Antibody Fv mutations at a predicted interface with NrdH-redoxin

The target was a bacterial NrdH-redoxin, a small redox protein with a thioredoxin-like fold. The site consisted largely of loops, bordered by helices and a short stretch of strand. All structures and binding outcomes were computed, and none was confirmed by experiment.

Target sequence: MADTRLVIYSTPTCPYCKRAKEYLFRKGIPYAEHNVAADRDAAREMVKKSGQLSVPVITIDDKVIVGFNQTQLDRLLSTPRRALEPGAPSSGPGNNNRGLI

Starting Fv: VH: QVQLQESGPGLVQPSQSLSITCTVSGFSLTDYRVHWVRQSPGKGLEWLGVILPSGLEVYNAAFISRLSISKDNSKSQVFFKMNSLQTNDTAIYFCVRSDGNGNYLDYWGQGTLVTVSA VL: DVLMTQTPLSLPVSLGDQASISCRSSQTLEDDNGDEFLEWYLQKPGQSPKLLIYKGSNRFSGVPDRFSGSGSGTDFTLKISRVEAADLGVYYCFQSLKVPLTFGGGTKLEIK

Backbone model:
Amino acid sequence: MADTRLVIYSTPTCPYCKRAKEYLFRKGIPYAEHNVAADRDAAREMVKKSGQLSVPVITIDDKVIVGFNQTQLDRLLSTPRRALEPGAPSSGPGNNNRGLI
Amino acid sequence: QVQLQESGPGLVQPSQSLSITCTVSGFSLTDYRVHWVRQSPGKGLEWLGVILPSGLEVYNAAFISRLSISKDNSKSQVFFKMNSLQTNDTAIYFCVRSDGNGNYLDYWGQGTLVTVSA
Amino acid sequence: DVLMTQTPLSLPVSLGDQASISCRSSQTLEDDNGDEFLEWYLQKPGQSPKLLIYKGSNRFSGVPDRFSGSGSGTDFTLKISRVEAADLGVYYCFQSLKVPLTFGGGTKLEIK
């Protein structure tokens, strides 16, 4: 729980927040949740990170997503699956086909 | 029936402070946001800040040094205080509701005219 | 801050005309969900502004269907298909995405 990559800033009455949490549950993706209607410090953190007042705000590591976008979440949550090829360069900067996050 | 009503002094001298009370009915301050907006001939409509259900205040940076917003949920009142008024602060001041999830302003108070006169 | 530019500043019409009002923002008003955080308000003389359109194109409760909002990103339009006397006043666009929230300068709809 303390090691989750994903934080959702939400309220109990937010329809997009409910849909986002249902999606994460179906995918088995762990997340931390902050209720910004009740938690002033969480609300401050959300505004600082996003510059916005609207929920949901979703953070994955240090990336900030405003609203619920399933395709974007799929991309950002993907883990790289590339296997190293024997005898081929395998390290370096740039696009190594890490898969969708 | 959703209502917001501003109550303020009407006339303020330069360098003095402005205090406005917004009394709300038909909804709870634990569920809805209350924004402050003013309207003046020189600058039109300006958003000043908001208080969230959680009690967090978010201000327009242009006003943050002299503006404070607070509330009393049990009294259904939101309080607006602005210091160091000048003549260009003459405006109609509104309190305005939005739901706790978004920012669109659905119900407006009738507004109170504040005149800053030397 | 997001600048909101409305054109025209004044729009003279005859009753029954179609009216079209433009709003342009200095930054995109589309969030990552694809929603447009742009609202339209009408302020009639001596009254507070009233919400007409939210999230770019959704009519608020009780708003006649002769009002329609369209556009995306940075360019938005409010159309009134058949102007009635009750529609006269000043129209404002408003962006509700980024702090500080900001209004356009207004468009006055008035009789020729």
């Amino acid at each position: 729980m303390a090691d989750t990559r994903l934080v959702i800033y939400s309220t109990p009455t937010c329809p997009y927040c409910k849909r986002a949490k249902e999606y994460l549950f179906r995918k088995g993706i762990p997340y931390a949740e902050h209720n910004v209607a009740a938690d002033r410090d969480a609300a401050r953190e959300m505004v600082k990170k996003s510059g916005q007042l609207s929920v949901p705000v979703i953070t994955i590591d240090d990336k900030v997503i405003v609203g619920f976008n399933q395709t974007q979440l799929d991309r950002l949550l993907s883990t790289p699956r590339r296997a190293l090829e024997p005898g081929a360069p395998s390290s370096g900067p740039g696009n190594n086909n890490r898969g969708l996050i | 029936q959703v209502q917001l009503q501003e109550s303020g002094p009407g006339l303020v001298q330069p360098s003095q402070s402005l205090s406005i009370t917004c009394t709300v009915s038909g909804f709870s301050l634990t569920d809805y946001r209350v924004h402050w907006v003013r309207q003046s001939p020189g600058k039109g409509l300006e958003w000043l800040g908001v208080i969230l259900p959680s009690g967090l205040e978010v201000y327009n940076a242009a006003f943050i040094s002299r503006l404070s917003i607070s509330k009393d949920n049990s009294k259904s009142q939101v309080f607006f205080k602005m210091n160091s008024l000048q003549t260009n602060d003459t405006a109609i001041y509104f309190c305005v509701r939005s739901d706790g999830n978004g920012n669109y302003l659905d119900y407006w108070g009738q507004g109170t005219l504040v005149t800053v006169s030397a | 801050d997001v600048l909101m530019t409305q054109t025209p500043l004044s729009l003279p019409v005859s009753l029954g005309d179609q009216a079209s009002i433009s709003c342009r923002s200095s930054q995109t008003l589309e969030d990552d969900n694809g929603d447009e955080f742009l609202e339209w308000y009408l302020q009639k003389p001596g009254q507070s502004p009233k919400l007409l359109i939210y999230k770019g194109s959704n009519r608020f409760s009780g708003v006649p269907d002769r009002f329609s909002g369209s556009g995306s990103g940075t360019d938005f339009t409010l159309k009134i298909s058949r102007v009635e006397a009750a529609d006269l006043g000043v129209y404002y666009c408003f962006q509700s995405l980024k702090v500080p929230l900001t209004f356009g300068g207004g468009t006055k709809l008035e009789i020729k």

Binder residues carry the prefix H: (heavy chain) or L: (light chain) and are numbered sequentially along each chain; unprefixed residues belong to the target. In the starting model, CDR-H2 lay against A37 and the helix bearing R40, and CDR-H3 reached T11, T13, C14 and V55. CDR-L1 met Y16 and I65 to N69, while CDR-L3 covered G51 to L53. Each step was compared with the baseline, the best design up to that point.

In step 1, variant L:D31→N gave a predicted gain in affinity and became the baseline. This CDR-L1 aspartate had only grazed V66 and G67, whereas the asparagine packed against V66, as L:D32 now did too. L:N33 exchanged its hydrogen bond to Y16 for one to the F68 backbone. A neutral amide may be easier than a carboxylate to place beside a hydrophobic valine.

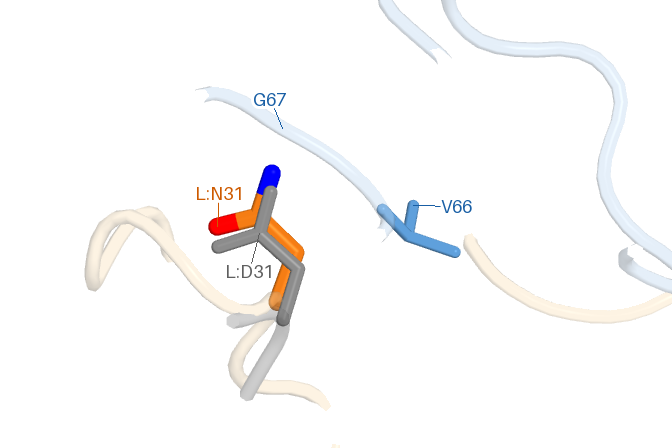
L:D31→N beside V66 and G67, with the old side chain in gray, the new one in orange and target residues in blue. Each close-up shows one of several predicted models, with close polar atoms joined by dashes; the text goes by what most predictions agree on, which may be fewer bonds.

In step 2, our calculations indicated that L:F37→L disfavored complex formation. The CDR-L1 phenylalanine had rested against S54, which leucine scarcely reached, and L:N33 lost its packing on F68. The smaller side chain probably left a gap, and the baseline was kept.

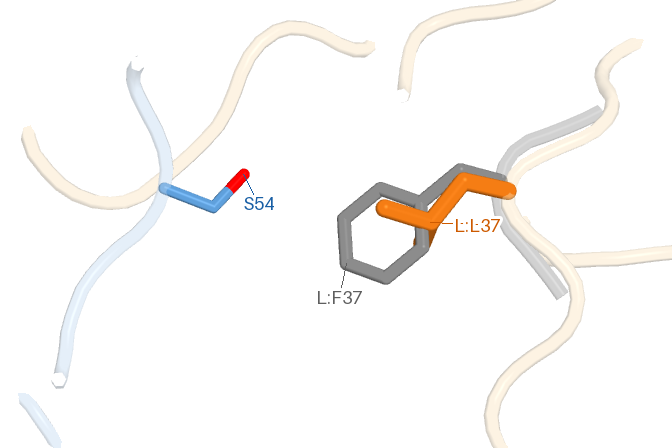
L:F37→L beside S54.

In step 3, the predicted effect of L:D35→L, L:K98→L and L:V99→Q was detrimental, and they were discarded. L:L35 still packed on Y16, and in CDR-L3, L:L98 gained packing on Q52. L:Q99 touched Q52, L53 and I101 but lacked the valine's backbone hydrogen bond with G51. The backbone pairing of L:D32 with V66 and the L:F37 contact with S54 also disappeared. The lost backbone bonds may have outweighed the new packing, although no single mutation could be blamed.

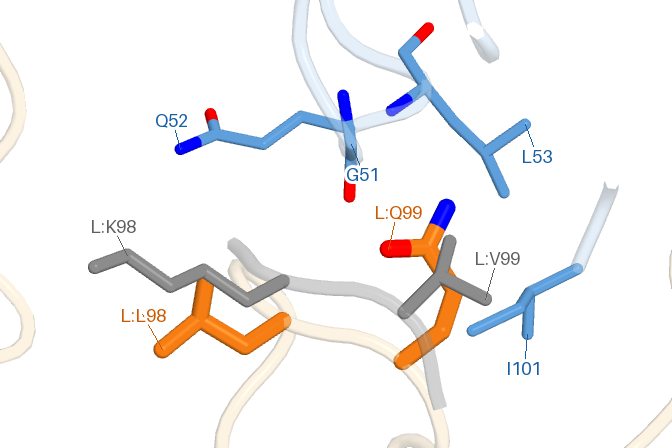
L:V99→Q and L:K98→L near G51, Q52, L53 and I101.

In step 4, variant H:S54→E showed a large predicted loss in affinity and was dropped. The CDR-H2 serine had formed a backbone hydrogen bond with A37 and packed on R40. Glutamate touched A37, A38 and R40, but lost that bond and formed no salt bridge. A small residue was probably needed for the backbones to meet.

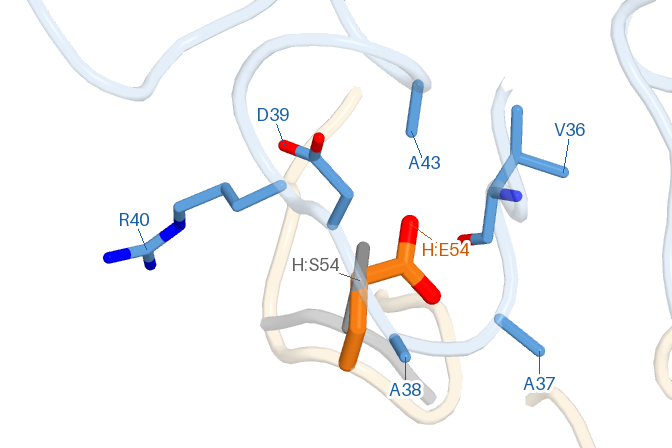
H:S54→E beside V36 to R40 and A43.

In step 5, calculations indicated that L:N33→Q favored complex formation, and it joined the baseline. Both CDR-L1 amides packed on Y16, G67 and F68 and hydrogen-bonded to the F68 backbone, so the contacts did not explain the gain.

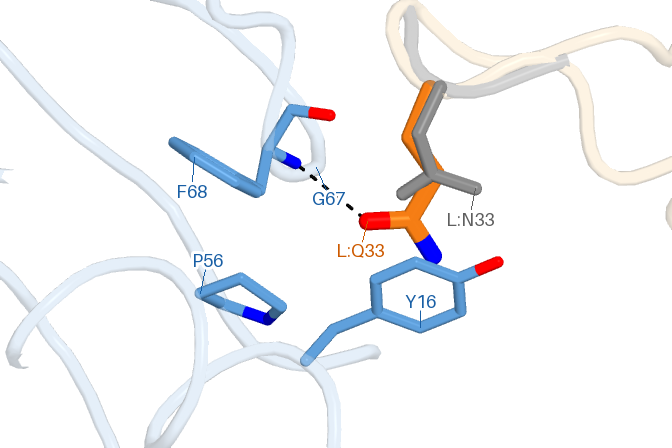
L:N33→Q among Y16, P56, G67 and F68.

In step 6, the modelled effect of H:G55→D, L:D32→E and L:L97→F was favorable, and all three were carried forward. In CDR-H2, H:D55 hydrogen-bonded through its backbone to R40, which the glycine had only brushed. L:E32 kept its backbone bonds with V66 and N69 and extended to Q72, but gave up the aspartate's side-chain bond to the V66 backbone. In CDR-L3, L:F97 added a backbone bond to Q52 and packing on V66. Elsewhere, H:S54 and L:K98 gained bonds to the backbones of V36 and S50, respectively, while H:R33 lost packing on L53. The credit could not be divided among the mutations.

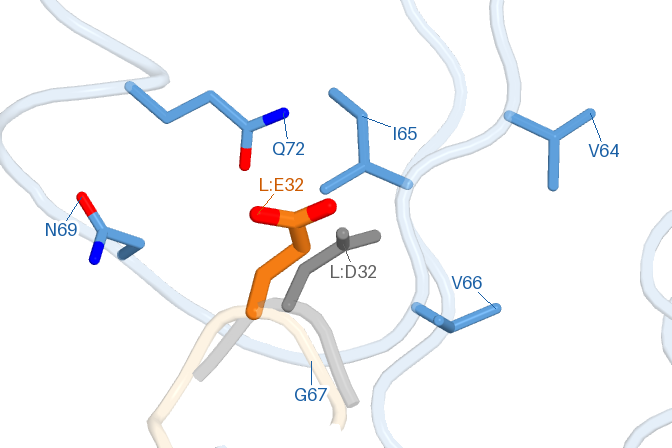
L:D32→E near V64 to G67, N69 and Q72.

In step 7, variant L:F37→L, scored on this new baseline, again gave a predicted loss in affinity and was not kept. Leucine made only glancing contact with Q52 and S54, and L:F97 stopped packing on Q52. The ring at L:37 thus appeared to fill space and perhaps to support neighboring side chains.

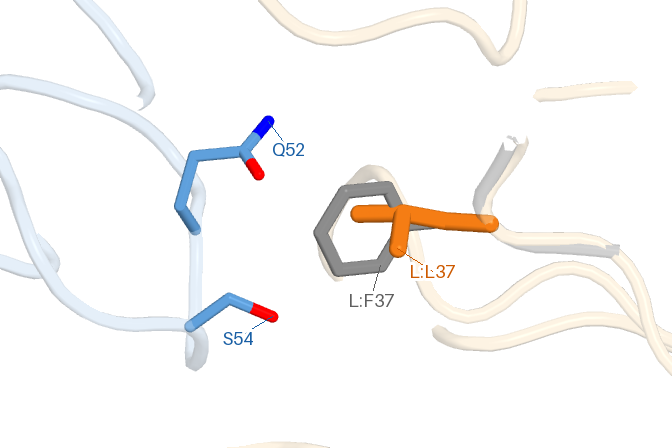
L:F37→L beside Q52 and S54.

In step 8, calculations indicated that H:N101→D, L:E32→D and L:Q33→N were together about neutral, leaving the baseline in place. In CDR-H3, aspartate lost the asparagine's hydrogen bond to T13 but kept the bond to T11, the packing on C14 and V55, and the backbone pairing with V55. The shorter light-chain residues preserved most contacts, with L:D32 giving up Q72 and regaining its side-chain bond to V66. The advantage of L:Q33 in step 5 was not evident in this combination.

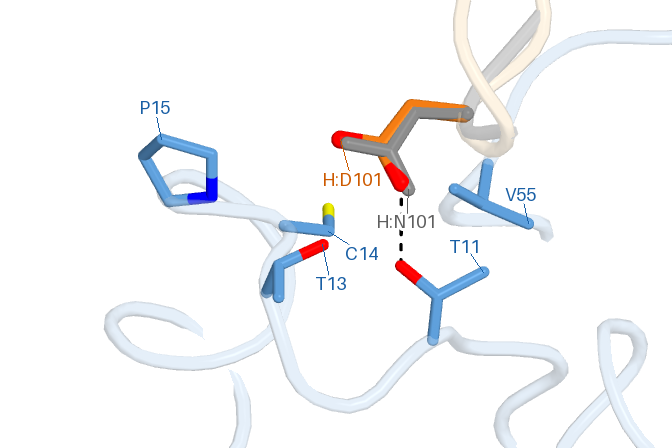
H:N101→D near T11, T13, C14, P15 and V55.

In step 9, the predicted effect of H:N101→D, L:E32→D and L:Q33→G was roughly neutral, and the baseline stood. The aspartates behaved as in step 8. Glycine gave up the packing on Y16, G67 and F68 and the bond to F68, but L:D35 now packed against Y16 and hydrogen-bonded to it, which may have compensated.

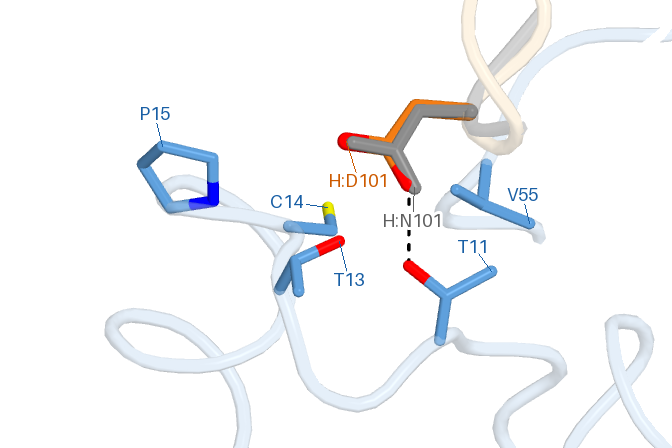
H:N101→D with T11, T13, C14, P15 and V55.

In step 10, variant L:N31→D produced a predicted loss in affinity and was set aside. Both residues packed on V66, and H:R33 even regained packing on L53, so contacts alone did not account for the loss. Together with step 1, the result suggested that negative charge was unfavorable at L:31.

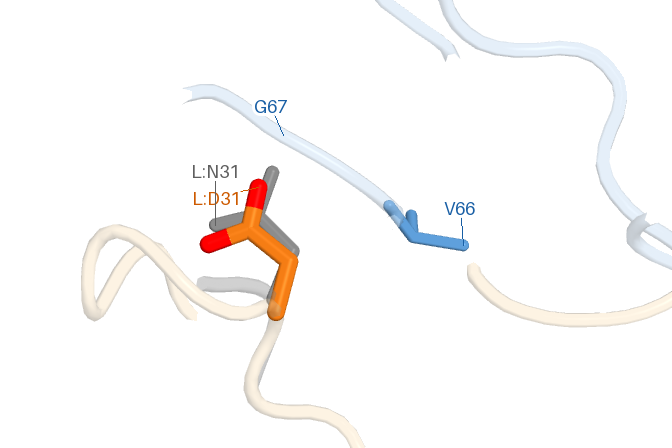
L:N31→D beside V66 and G67.

In step 11, calculations indicated that H:G102→S, L:F37→Y and L:F97→W strongly disfavored complex formation, and none was retained. H:S102 in CDR-H3 remained at the fringe of the interface, and L:Y37 still packed on S54. L:W97 kept V66 but lost both its packing and its hydrogen bond with Q52. H:S54 lost contact with V36 and A38, and heavy-chain packing around L53 rearranged. The added bulk may have disturbed the fit, but the cause was not isolated.

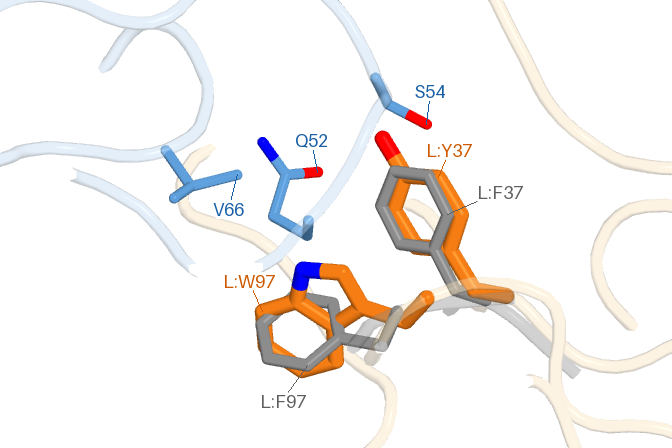
L:F97→W and L:F37→Y near Q52, S54 and V66.

In step 12, the computed effect of H:N101→L, H:G102→S and L:K98→E was strongly detrimental, so the baseline was unchanged. Leucine, whose side chain cannot hydrogen-bond, merely packed on T11, and the bonds to T11, T13 and V55 were gone. H:S102 again made little contact, and L:E98 lost the bond to the S50 backbone and the packing on G51. Either set of lost bonds could have contributed.

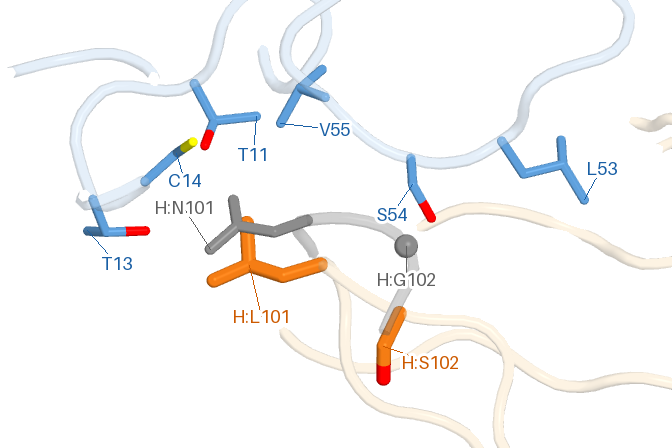
H:N101→L and H:G102→S near T11, T13, C14 and L53 to V55.

In step 13, the variant combining H:R33→S, H:N101→P and L:K98→V showed a large predicted loss in affinity and was discarded. In CDR-H1, serine lost the arginine's bond to the L53 backbone and made no lasting contact. Proline, which lacks both a polar side chain and a backbone NH, kept none of the H:N101 hydrogen bonds. L:V98 packed on G51 but no longer bonded to S50. These losses plausibly explained the result, though their shares were unknown.

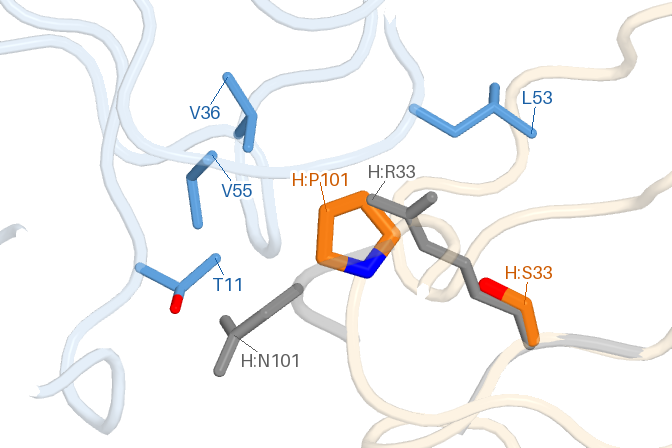
H:N101→P and H:R33→S near T11, V36, L53 and V55, with the old binder superimposed on the new pose.

In step 14, calculations indicated that H:N101→K strongly disfavored complex formation, and it was not adopted. Lysine packed only on T13, losing the threonine hydrogen bonds, the C14 contact and the pairing with V55. This single mutation showed the importance of the position. Asparagine and aspartate probably suited it because a short hydrogen-bond acceptor could reach the threonine hydroxyls while the backbone stayed against V55.

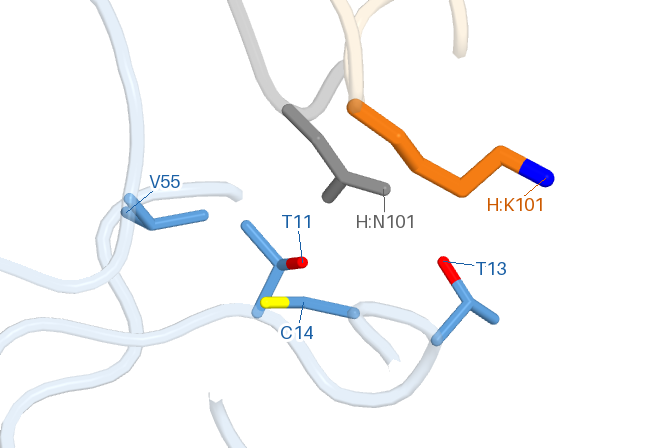
H:N101→K near T11, T13, C14 and V55.

In step 15, the predicted effect of L:E32→D was about neutral, and the baseline kept glutamate. Aspartate lost Q72 but added a side-chain bond to the V66 backbone, and both residues made the same backbone bonds with V66 and N69. L:D32→E was therefore unlikely to have driven the gain in step 6.

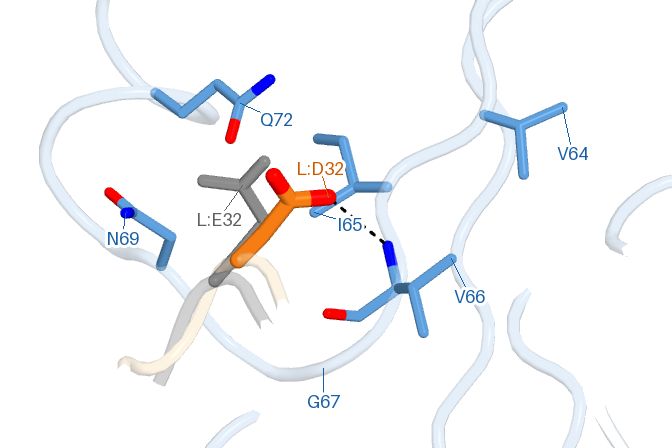
L:E32→D near V64 to G67, N69 and Q72.

In step 16, the variant carrying H:R33→K, H:P53→M and L:Q33→F gave a predicted loss in affinity and was dropped. H:K33 kept the bond to L53, and H:M53 in CDR-H2 packed on A37. L:F33 reached I65, N69, Q72 and L76 but lost Y16 and the hydrogen bond to F68. The binder shifted on the target, and H:S54 lost V36 and A38. The broader packing may have come at the expense of the original fit.

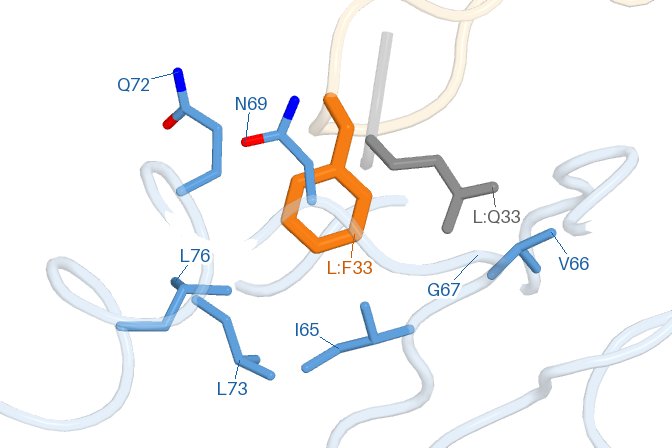
L:Q33→F among I65 to G67, N69, Q72, L73 and L76, with the old binder superimposed on the new pose.

In step 17, calculations indicated that L:F97→Y was roughly neutral toward complex formation, and phenylalanine was retained. Tyrosine preserved the packing and backbone bond with Q52, although its V66 contact and the L:K98 bond to S50 were lost. Those contacts therefore appeared dispensable here.

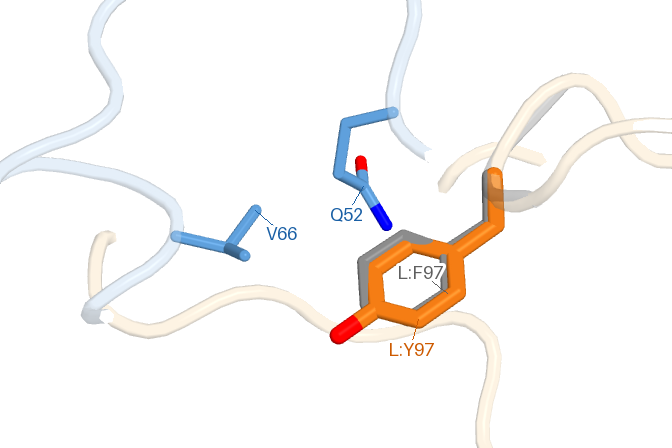
L:F97→Y beside Q52 and V66.

In step 18, the modelled effect of H:R33→S, H:D55→G and H:N101→D was about neutral, and the baseline remained. H:S33 lost the bond to L53, H:G55 lost the bond to R40, and H:S54 lost V36 and A38, but H:D101 reproduced the asparagine's contacts. Because H:R33→S was tolerated in this combination, the proline became the likelier cause of the loss in step 13.

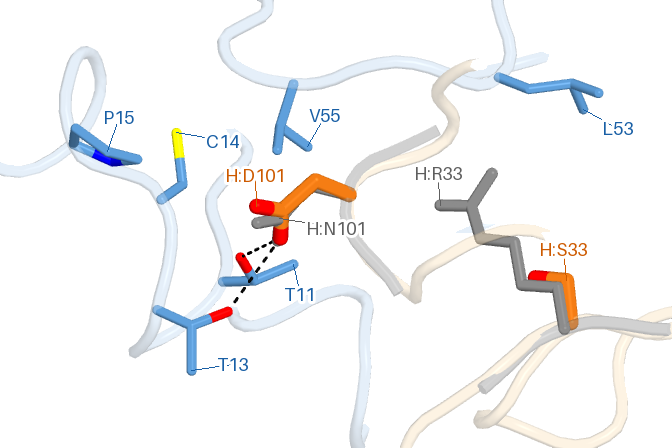
H:N101→D and H:R33→S near T11, T13, C14, P15, L53 and V55.

The best design was the baseline established in step 6, carrying H:G55→D, L:D31→N, L:D32→E, L:N33→Q and L:L97→F. It was predicted to bind far better than the starting Fv, with a confidently modelled interface.

Final Fv: VH: QVQLQESGPGLVQPSQSLSITCTVSGFSLTDYRVHWVRQSPGKGLEWLGVILPSDLEVYNAAFISRLSISKDNSKSQVFFKMNSLQTNDTAIYFCVRSDGNGNYLDYWGQGTLVTVSA VL: DVLMTQTPLSLPVSLGDQASISCRSSQTLENEQGDEFLEWYLQKPGQSPKLLIYKGSNRFSGVPDRFSGSGSGTDFTLKISRVEAADLGVYYCFQSFKVPLTFGGGTKLEIK

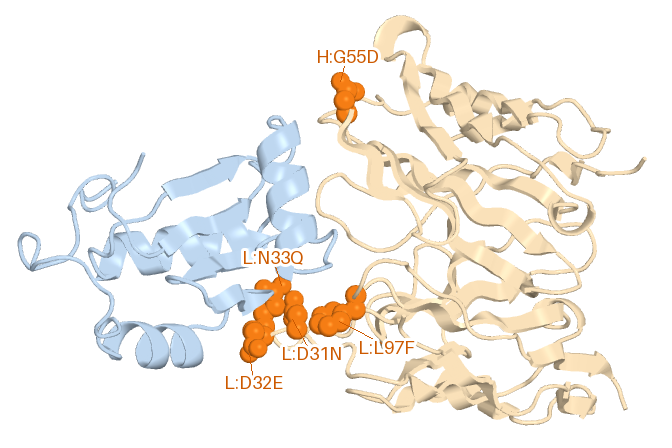
The final complex, with the target in pale blue, the binder in pale orange and side chains that differ from the start as orange spheres.

Overall, the predictions favored a binder that hydrogen-bonded to the target's exposed backbone and packed closely around it. They called for asparagine or aspartate at H:101, facing T11, T13, C14 and V55, and a small serine at H:54 against A37. In CDR-L1, they favored neutral asparagine at L:31 beside V66, either acidic residue at L:32, and phenylalanine at L:37 against S54. Glutamine at L:33 helped, though smaller residues were tolerated in combination. Phenylalanine or tyrosine at L:97 suited Q52, and L:V99 supplied backbone pairing with G51. Hydrophobic packing by H:L56 on the R40 helix and by H:V58 on V47 and L53 completed the interface, but these positions were not varied.

The predictions argued against lysine at H:101, glutamate at H:54, aspartate at L:31 and leucine at L:37. With less certainty, because they were tested only in combinations, they also disfavored leucine or proline at H:101, serine at H:102, tryptophan at L:97, glutamine at L:99 and phenylalanine at L:33. Variants that gained packing while giving up the backbone pairing with A37, G51 or V55 were consistently predicted to bind more weakly.